# Side-chain changes in a minibinder against a CheW-like protein

The starting design was a helical minibinder of 66 residues, modelled against a CheW-like domain-containing protein from Alphaproteobacteria. All structures and effects on binding described here were computed, not measured.

Target sequence: MTQRAPQSDLPDSIHGYEESLDYVTIMIGEQMLGLPIGRVHDVFIANRITRVPRAPSEIVGLLNLRGRVVTAICLRKRLGRSVVEAADCNEKLELTAVGIDHEGEAYALIVDAVGEVMRLDRSTLETLPAHLDRSWSALATGVHRLDDRLLVVLDMDAVLKIDLPVAA

Starting binder sequence: PTLDALLARSAAEMMPIDRRIFQTALRMFRHFGGPLKEPDVRELLAEFRRDYPDGVDEVVRFLDAN

Folding the sequences together gives this model.
Amino acid sequence: MTQRAPQSDLPDSIHGYEESLDYVTIMIGEQMLGLPIGRVHDVFIANRITRVPRAPSEIVGLLNLRGRVVTAICLRKRLGRSVVEAADCNEKLELTAVGIDHEGEAYALIVDAVGEVMRLDRSTLETLPAHLDRSWSALATGVHRLDDRLLVVLDMDAVLKIDLPVAA
Amino acid sequence: PTLDALLARSAAEMMPIDRRIFQTALRMFRHFGGPLKEPDVRELLAEFRRDYPDGVDEVVRFLDAN
Repeated sequence: MTQRAPQSDLPDSIHGYEESLDYVTIMIGEQMLGLPIGRVHDVFIANRITRVPRAPSEIVGLLNLRGRVVTAICLRKRLGRSVVEAADCNEKLELTAVGIDHEGEAYALIVDAVGEVMRLDRSTLETLPAHLDRSWSALATGVHRLDDRLLVVLDMDAVLKIDLPVAA
Repeated sequence: PTLDALLARSAAEMMPIDRRIFQTALRMFRHFGGPLKEPDVRELLAEFRRDYPDGVDEVVRFLDAN
């Protein structure tokens, strides 16, 4: 009797469900962060940013990326980190940027560096450590423990929840 | 002429992408700071002076005279 075959339906195909997660890795200071690869549309050098006086400090300004108006956001300032070792995003001539669309608008996250794409096992995704800074915990979804460091996974929707005027 | 009319005239002379950036910046000014203040307008205009000196200089002359 082949009762074994009908009894093992798809509920047991757990290994087929999104077993891996893909990230664009970036650096803010010594901290490695993961951006879900499906949210990233470009990596580029931004070098002509129009500043907007009176904007919150995390808004670096506006730029042209291949005919689109893009809002540049300083991720370091968005995370609330002190910038003791690195120059202010507004003081650099060339800025490393990650292009992201959010709610129909184009953004550029200004980061210290972009690393390699990393594929990690979903089973290694953990909840945020209890001691993580409050500003970080609102903007991250979890962590992966790597051999030599922690990769903090950003919540891109939370990061880009910034008070901006509605696009015309 | 009003400041708004001169800003619109300056924008009309810009390449389309620069016009959109300029107008977006003006919207952000109003959103974050209320009425346009002279120092902020001058700072924005400086960003466009290299590429659009005639339009920018016209607005600057208006600001200097008023």

The binder faced the target with its second and third helices. Along helix 2, I17, R20, I21 and T24 lay against the surface around target L62, N64, G67 and V69. Binder M28, F29, H31 and F32 met the target's V52–I59 loop and its tail around D163. From helix 3, D40, E43 and D51 formed salt bridges with target R54, R51 and R48, respectively.

Each trial mutated the baseline, meaning the best binder so far, and was compared with it.

## Trial 1: R27->V and L44->H

With R27->V and L44->H, the design was predicted to bind more weakly. Binder R27 had skimmed the target's tail, whereas valine rested on target P165. On helix 3, histidine replaced a scarcely engaged leucine and reached target P53. These closer contacts did not explain the loss.

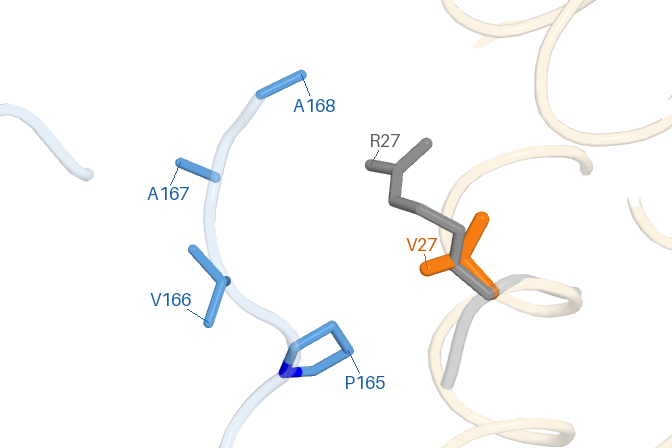
Binder mutation R27->V near target P165, V166, A167 and A168, with the old side chain gray, the new one orange and target residues blue. These views use one predicted model apiece and draw its polar contacts as dashes; the text counts only contacts that most of the models share.

## Trial 2: I21->N

The I21->N variant was predicted to bind far more weakly. Isoleucine had nestled among target T50, L62, N64 and V69, which asparagine only grazed. A polar amide was probably a poor substitute for a branched hydrocarbon on this largely nonpolar patch.

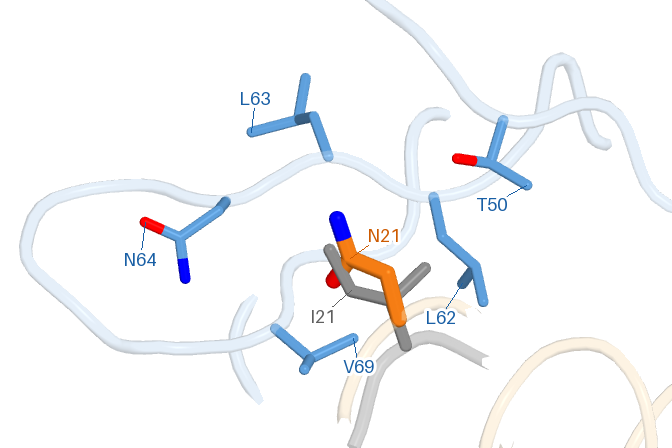
I21->N beside target T50, L62, L63, N64 and V69.

## Trial 3: D40->M and E47->W

Combining D40->M and E47->W on helix 3 gave weaker predicted binding. Methionine still touched target R54 but lacked aspartate's salt bridge to it and contact with target P53. Tryptophan, like glutamate, lay against target T50. The missing charge pair was a plausible cause, although neither mutation was tested alone.

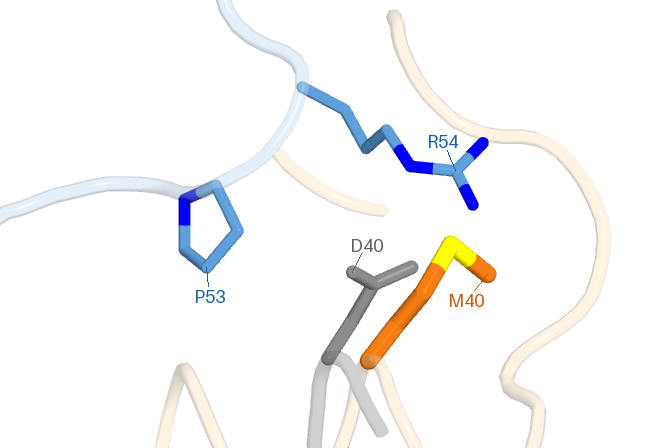
D40->M beside target P53 and R54.

## Trial 4: I21->R and F32->L

A binder carrying I21->R and F32->L was predicted to bind much more weakly. It could not be placed reliably on the target, so its new contacts were unknown. Given trial 2, a charge facing target L62 and V69 seemed unfavorable, but removing the ring beside target P56 may also have mattered.

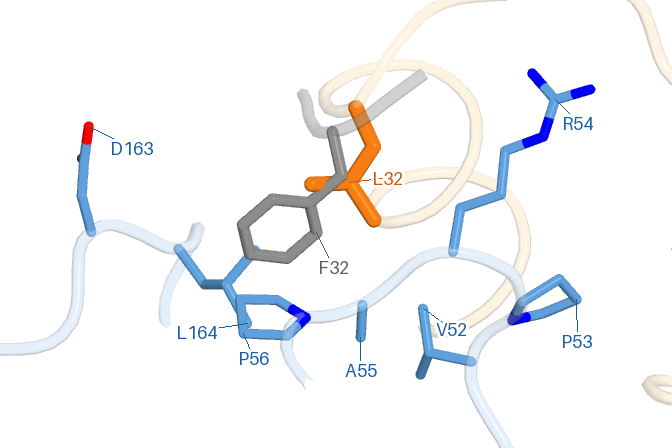
F32->L with target V52 through P56, D163 and L164.

## Trial 5: R27->K and F32->I

Predicted binding weakened with R27->K and F32->I. Lysine preserved both arginine's charge and its loose association with the target's tail. The larger change was at binder position 32, where phenylalanine had spanned target A55, P56, I59, D163 and L164, but isoleucine retained only A55. Its shorter reach was the likelier cause.

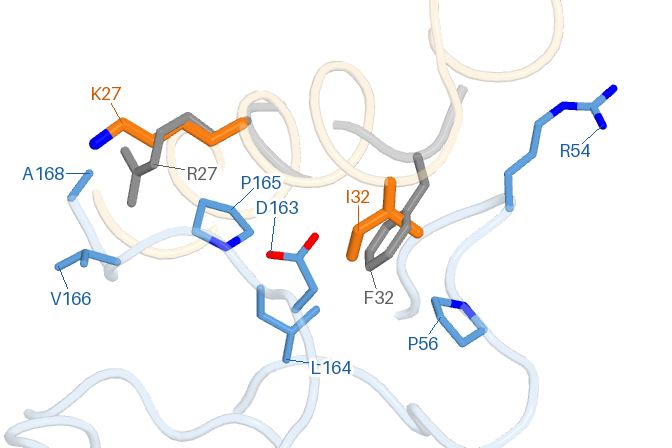
F32->I and R27->K near target R54, P56 and tail residues including D163 and P165.

## Trial 6: F32->R

On its own, F32->R produced a design predicted to bind more weakly. Of the ring's partners, arginine kept only target P56, and new contacts between binder T24 and the target's tail did not compensate. Length alone apparently could not replace a flat aromatic surface.

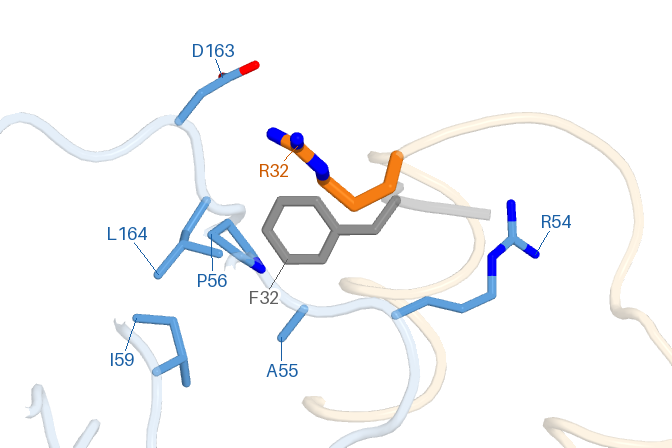
F32->R among target R54, A55, P56, I59, D163 and L164.

## Trial 7: I17->L and G33->E

The variant with I17->L and G33->E was predicted to bind far more weakly. Leucine preserved the contacts with target N64 and G67. At the end of helix 2, glutamate touched target R54, but glycine's backbone hydrogen bond to that residue disappeared. Glycine may have allowed a backbone shape that glutamate could not easily adopt, though its role was not isolated.

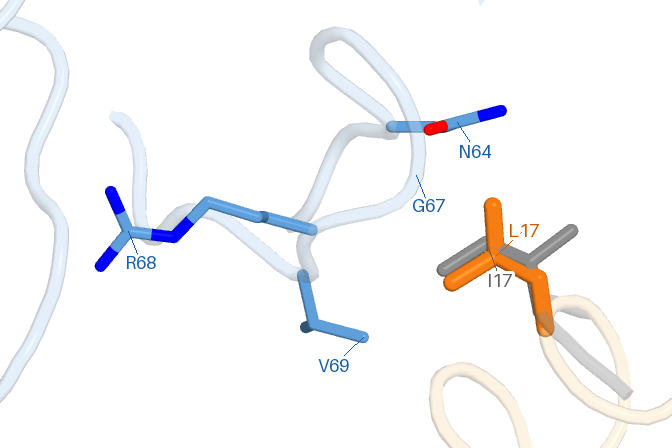
I17->L beside target N64, G67, R68 and V69.

## Trial 8: I21->Q and H31->I

Together, I21->Q and H31->I sharply weakened predicted binding, and no reliable arrangement of the complex emerged. Glutamine again made binder position 21 polar, while an isoleucine side chain could not reproduce histidine's hydrogen bond to target D163. Either change could have contributed.

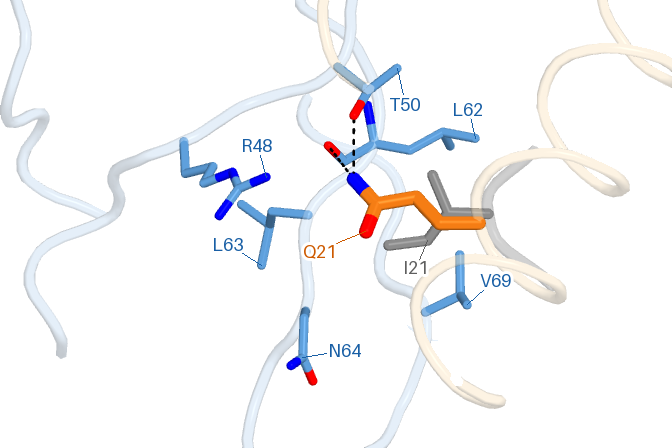
I21->Q with target R48, T50, L62, L63, N64 and V69.

## Trial 9: F48->G

After F48->G, the binder was predicted to bind more weakly. The ring had leaned on target T50, whereas glycine made no lasting contact with the target. Besides removing nonpolar surface, glycine may have loosened helix 3.

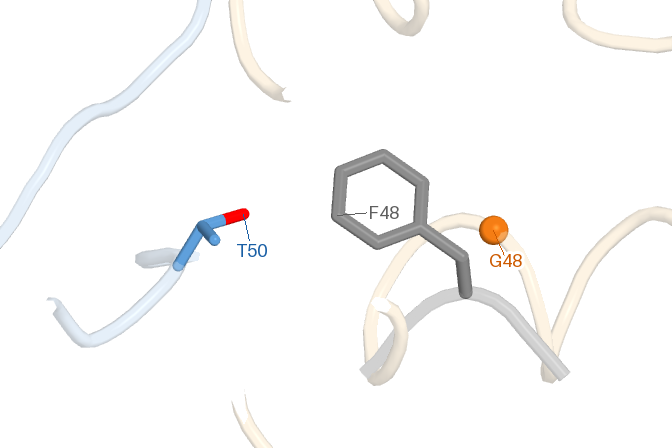
F48->G beside target T50.

## Trial 10: I17->V and F48->E

Pairing I17->V with F48->E lowered the predicted affinity. Valine still met target N64 and G67, and glutamate exchanged the ring's packing against target T50 for a hydrogen bond. Alongside trial 9, this suggested that binder position 48 benefited from nonpolar bulk.

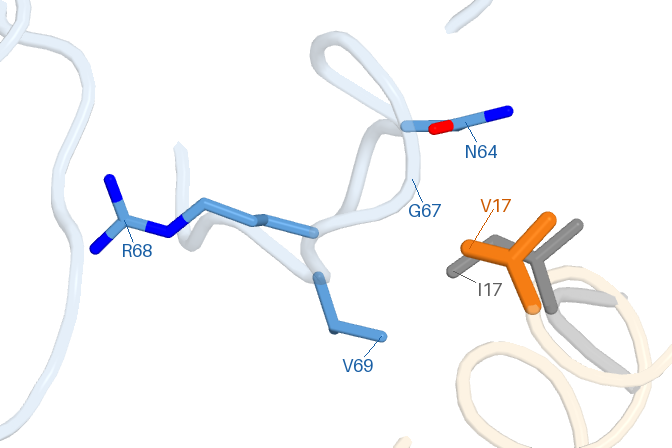
I17->V beside target N64, G67, R68 and V69.

## Trial 11: H31->N and G33->E

With H31->N and G33->E, the design was predicted to bind much more weakly. Asparagine lost histidine's hold on target D163, L164 and P165. Glutamate formed a salt bridge with target R54, but the backbone hydrogen bond was again absent. Both variants containing G33->E fared very poorly, which implicated that mutation without separating it from its partners.

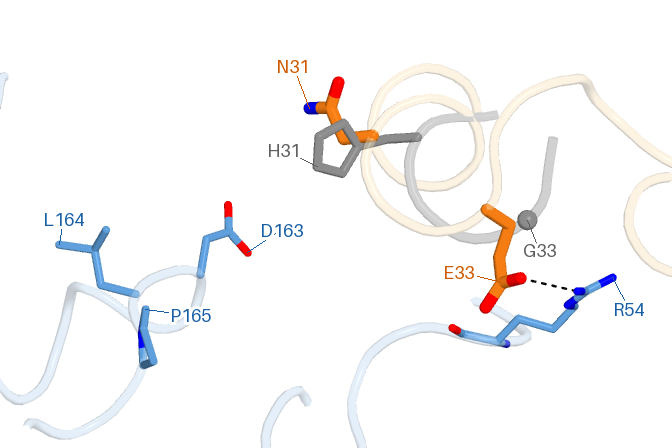
H31->N and G33->E near target R54, D163, L164 and P165.

## Trial 12: T24->I and R27->S

The mutations T24->I and R27->S left predicted binding essentially unchanged. Isoleucine kept threonine's contact with target L62 and added V69, while serine only brushed target P165. Both helix 2 positions appeared tolerant, unless opposing effects had cancelled. The starting design remained the baseline.

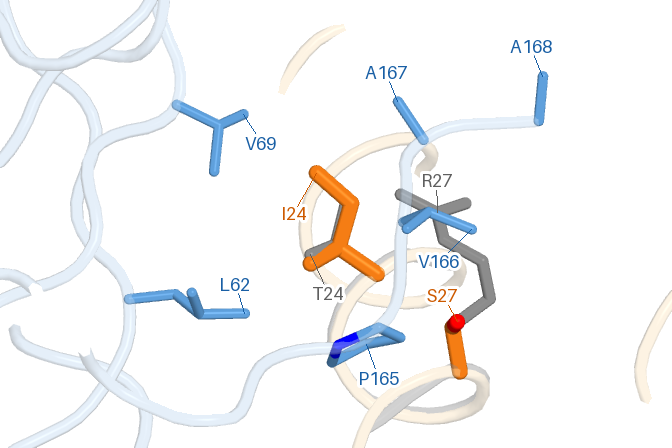
T24->I and R27->S near target L62, V69 and P165 through A168.

## Trial 13: F32->Y

The F32->Y variant was predicted to bind more tightly and became the baseline. Tyrosine kept the ring against target A55, P56, I59 and D163, gave up L164 and gained R54. It also formed a hydrogen bond to the backbone of target D163. The added hydroxyl probably helped by securing the tail while preserving the aromatic fit.

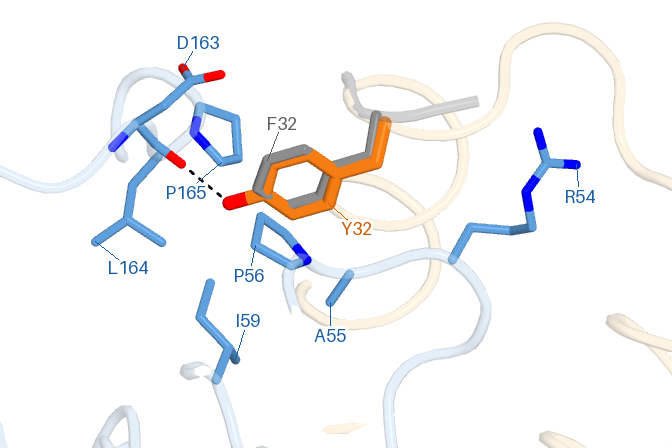
F32->Y among target R54, A55, P56, I59 and D163 through P165.

## Trial 14: E43->Q and E47->Q

Predicted binding tightened with E43->Q and E47->Q, and both were carried forward. Binder residue 43 stayed against target P53. Residue 47, previously resting on target T50, now also reached R51 and hydrogen-bonded to its backbone. Unlike a charged glutamate, glutamine can donate a hydrogen bond, which offered a plausible reason for the pair's advantage.

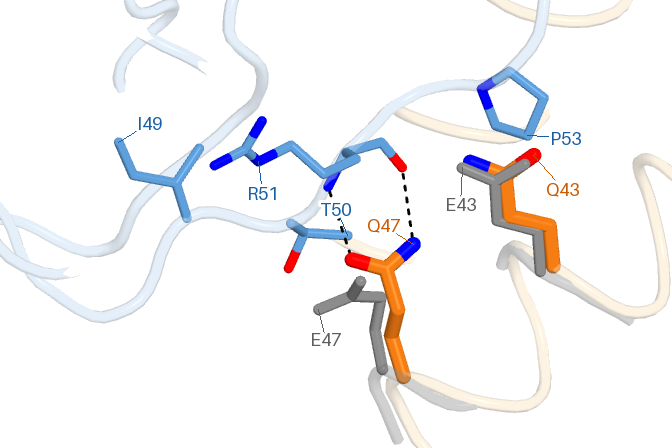
E47->Q and E43->Q near target I49, T50, R51 and P53.

## Trial 15: F29->M and Q43->E

Introducing F29->M with the reversal Q43->E gave a design predicted to bind more tightly, and it became the baseline. Phenylalanine had touched target P53 and R54, whereas methionine touched only P53, as did residue 43 in either form. The contacts did not account for the gain. A more flexible side chain or the restored negative charge near the target's arginines might have helped.

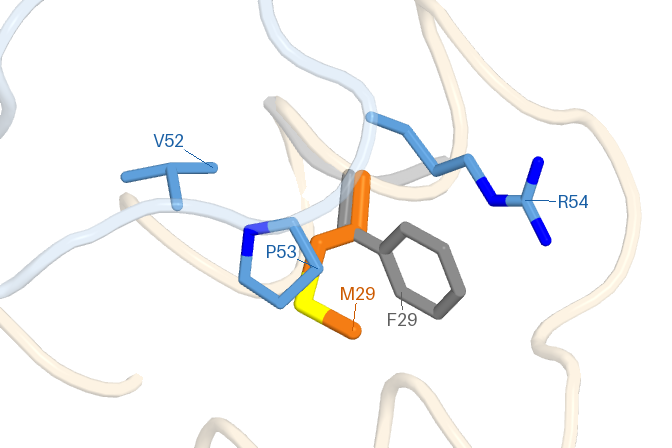
F29->M beside target V52, P53 and R54.

## Trial 16: M29->L and Q47->Y

A variant with M29->L and Q47->Y was predicted to bind about as tightly as the baseline, which was retained. Leucine kept target P53 and added R54. Tyrosine still covered target T50 and R51 but lacked the backbone hydrogen bond. That bond was therefore either dispensable or offset by other changes.

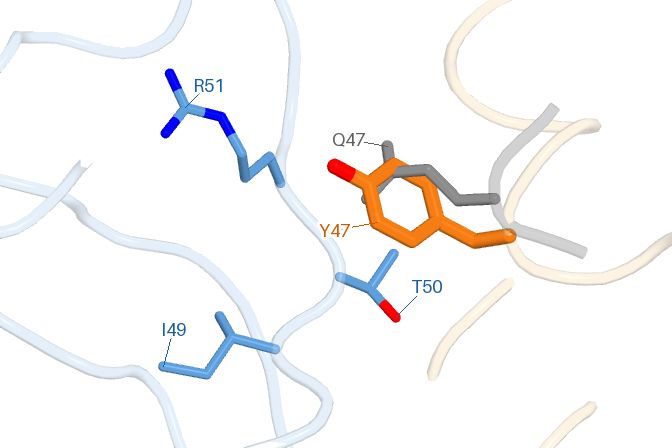
Q47->Y beside target I49, T50 and R51.

## Trial 17: M28->W and Y32->D

The combination of M28->W and Y32->D was predicted to bind more weakly. Tryptophan had the same target neighbors as methionine: V52, I59, L62 and P165. Aspartate sustained none of tyrosine's contacts, and binder H31 lost its hydrogen bond to target D163. Removal of the ring, perhaps with repulsion from target D163, was the likelier explanation.

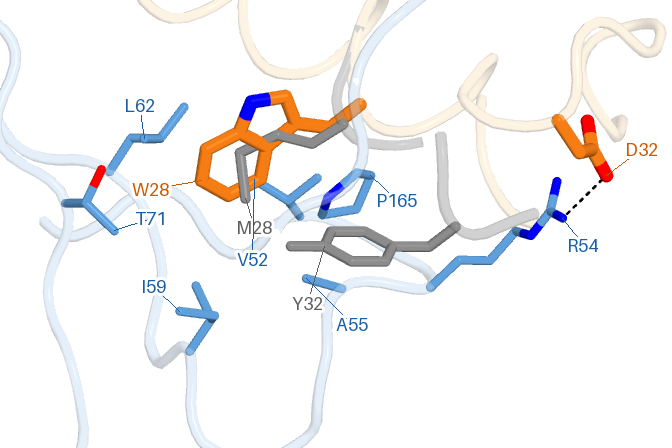
M28->W and Y32->D among target residues including V52, R54, I59, L62 and P165.

## Trial 18: T24->R and Y32->F

Little changed in predicted binding with T24->R and Y32->F, so neither was kept. Phenylalanine preserved the ring contacts but lost the hydrogen bond to target D163. Arginine stayed on target L62, extended to V69 and formed a salt bridge with target E105. In light of trial 13, these gains may have balanced the missing hydroxyl.

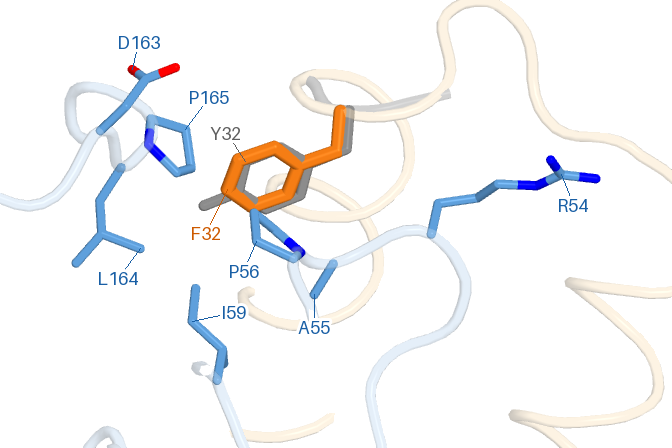
Y32->F among target R54, A55, P56, I59 and D163 through P165.

## Trial 19: A25->L and L44->F

With A25->L and L44->F, the binder was predicted to bind far more weakly. Both original residues had made only glancing contact. The new leucine met target T50 and L62, and phenylalanine met target T50 and P53, but binder I21 lost contact with target T50, L62 and L63. The added bulk probably crowded I21 out of place.

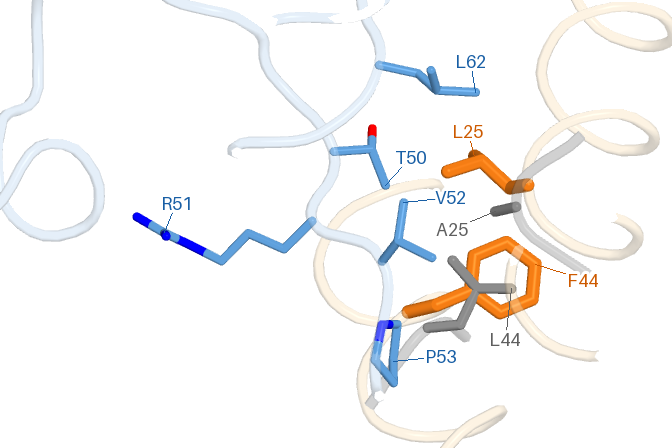
A25->L and L44->F near target T50 through P53 and L62.

## The resulting design

The best design came from trial 15 and was predicted to bind far more tightly than the start, with a confidently modelled interface. It carried F29->M, F32->Y and E47->Q, position 43 having returned to glutamate.

Final binder sequence: PTLDALLARSAAEMMPIDRRIFQTALRMMRHYGGPLKEPDVRELLAQFRRDYPDGVDEVVRFLDAN

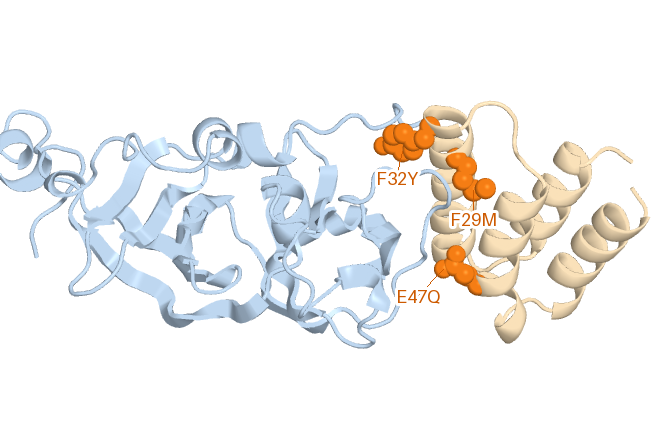
The final complex, with the target pale blue, the binder pale orange and side chains that differ from the start as orange spheres.

## What this target wants from a binder

The predictions favored a binder anchored through helix 2. Position 21 was best served by nonpolar isoleucine against target L62 and V69. Position 32 favored an aromatic ring, preferably tyrosine, which could also bond to the backbone of target D163. Around these anchors, binder M28 covered a hydrophobic patch, H31 bonded to target D163, and G33 was best left as glycine.

On helix 3, the predictions favored retaining D40 opposite target R54 and F48 against target T50. Binder M29 and Q47 each arrived in a favorable pair, although leucine and tyrosine together served about equally well. Binder positions 24 and 27 also appeared to allow variety.

The changes to avoid, judging partly from paired mutations, were polar or charged residues at binder position 21, loss of the ring at 32 or 48, glutamate at 33, and added bulk at both 25 and 44. In these models, extra contacts were of little value when they came at the expense of an anchor.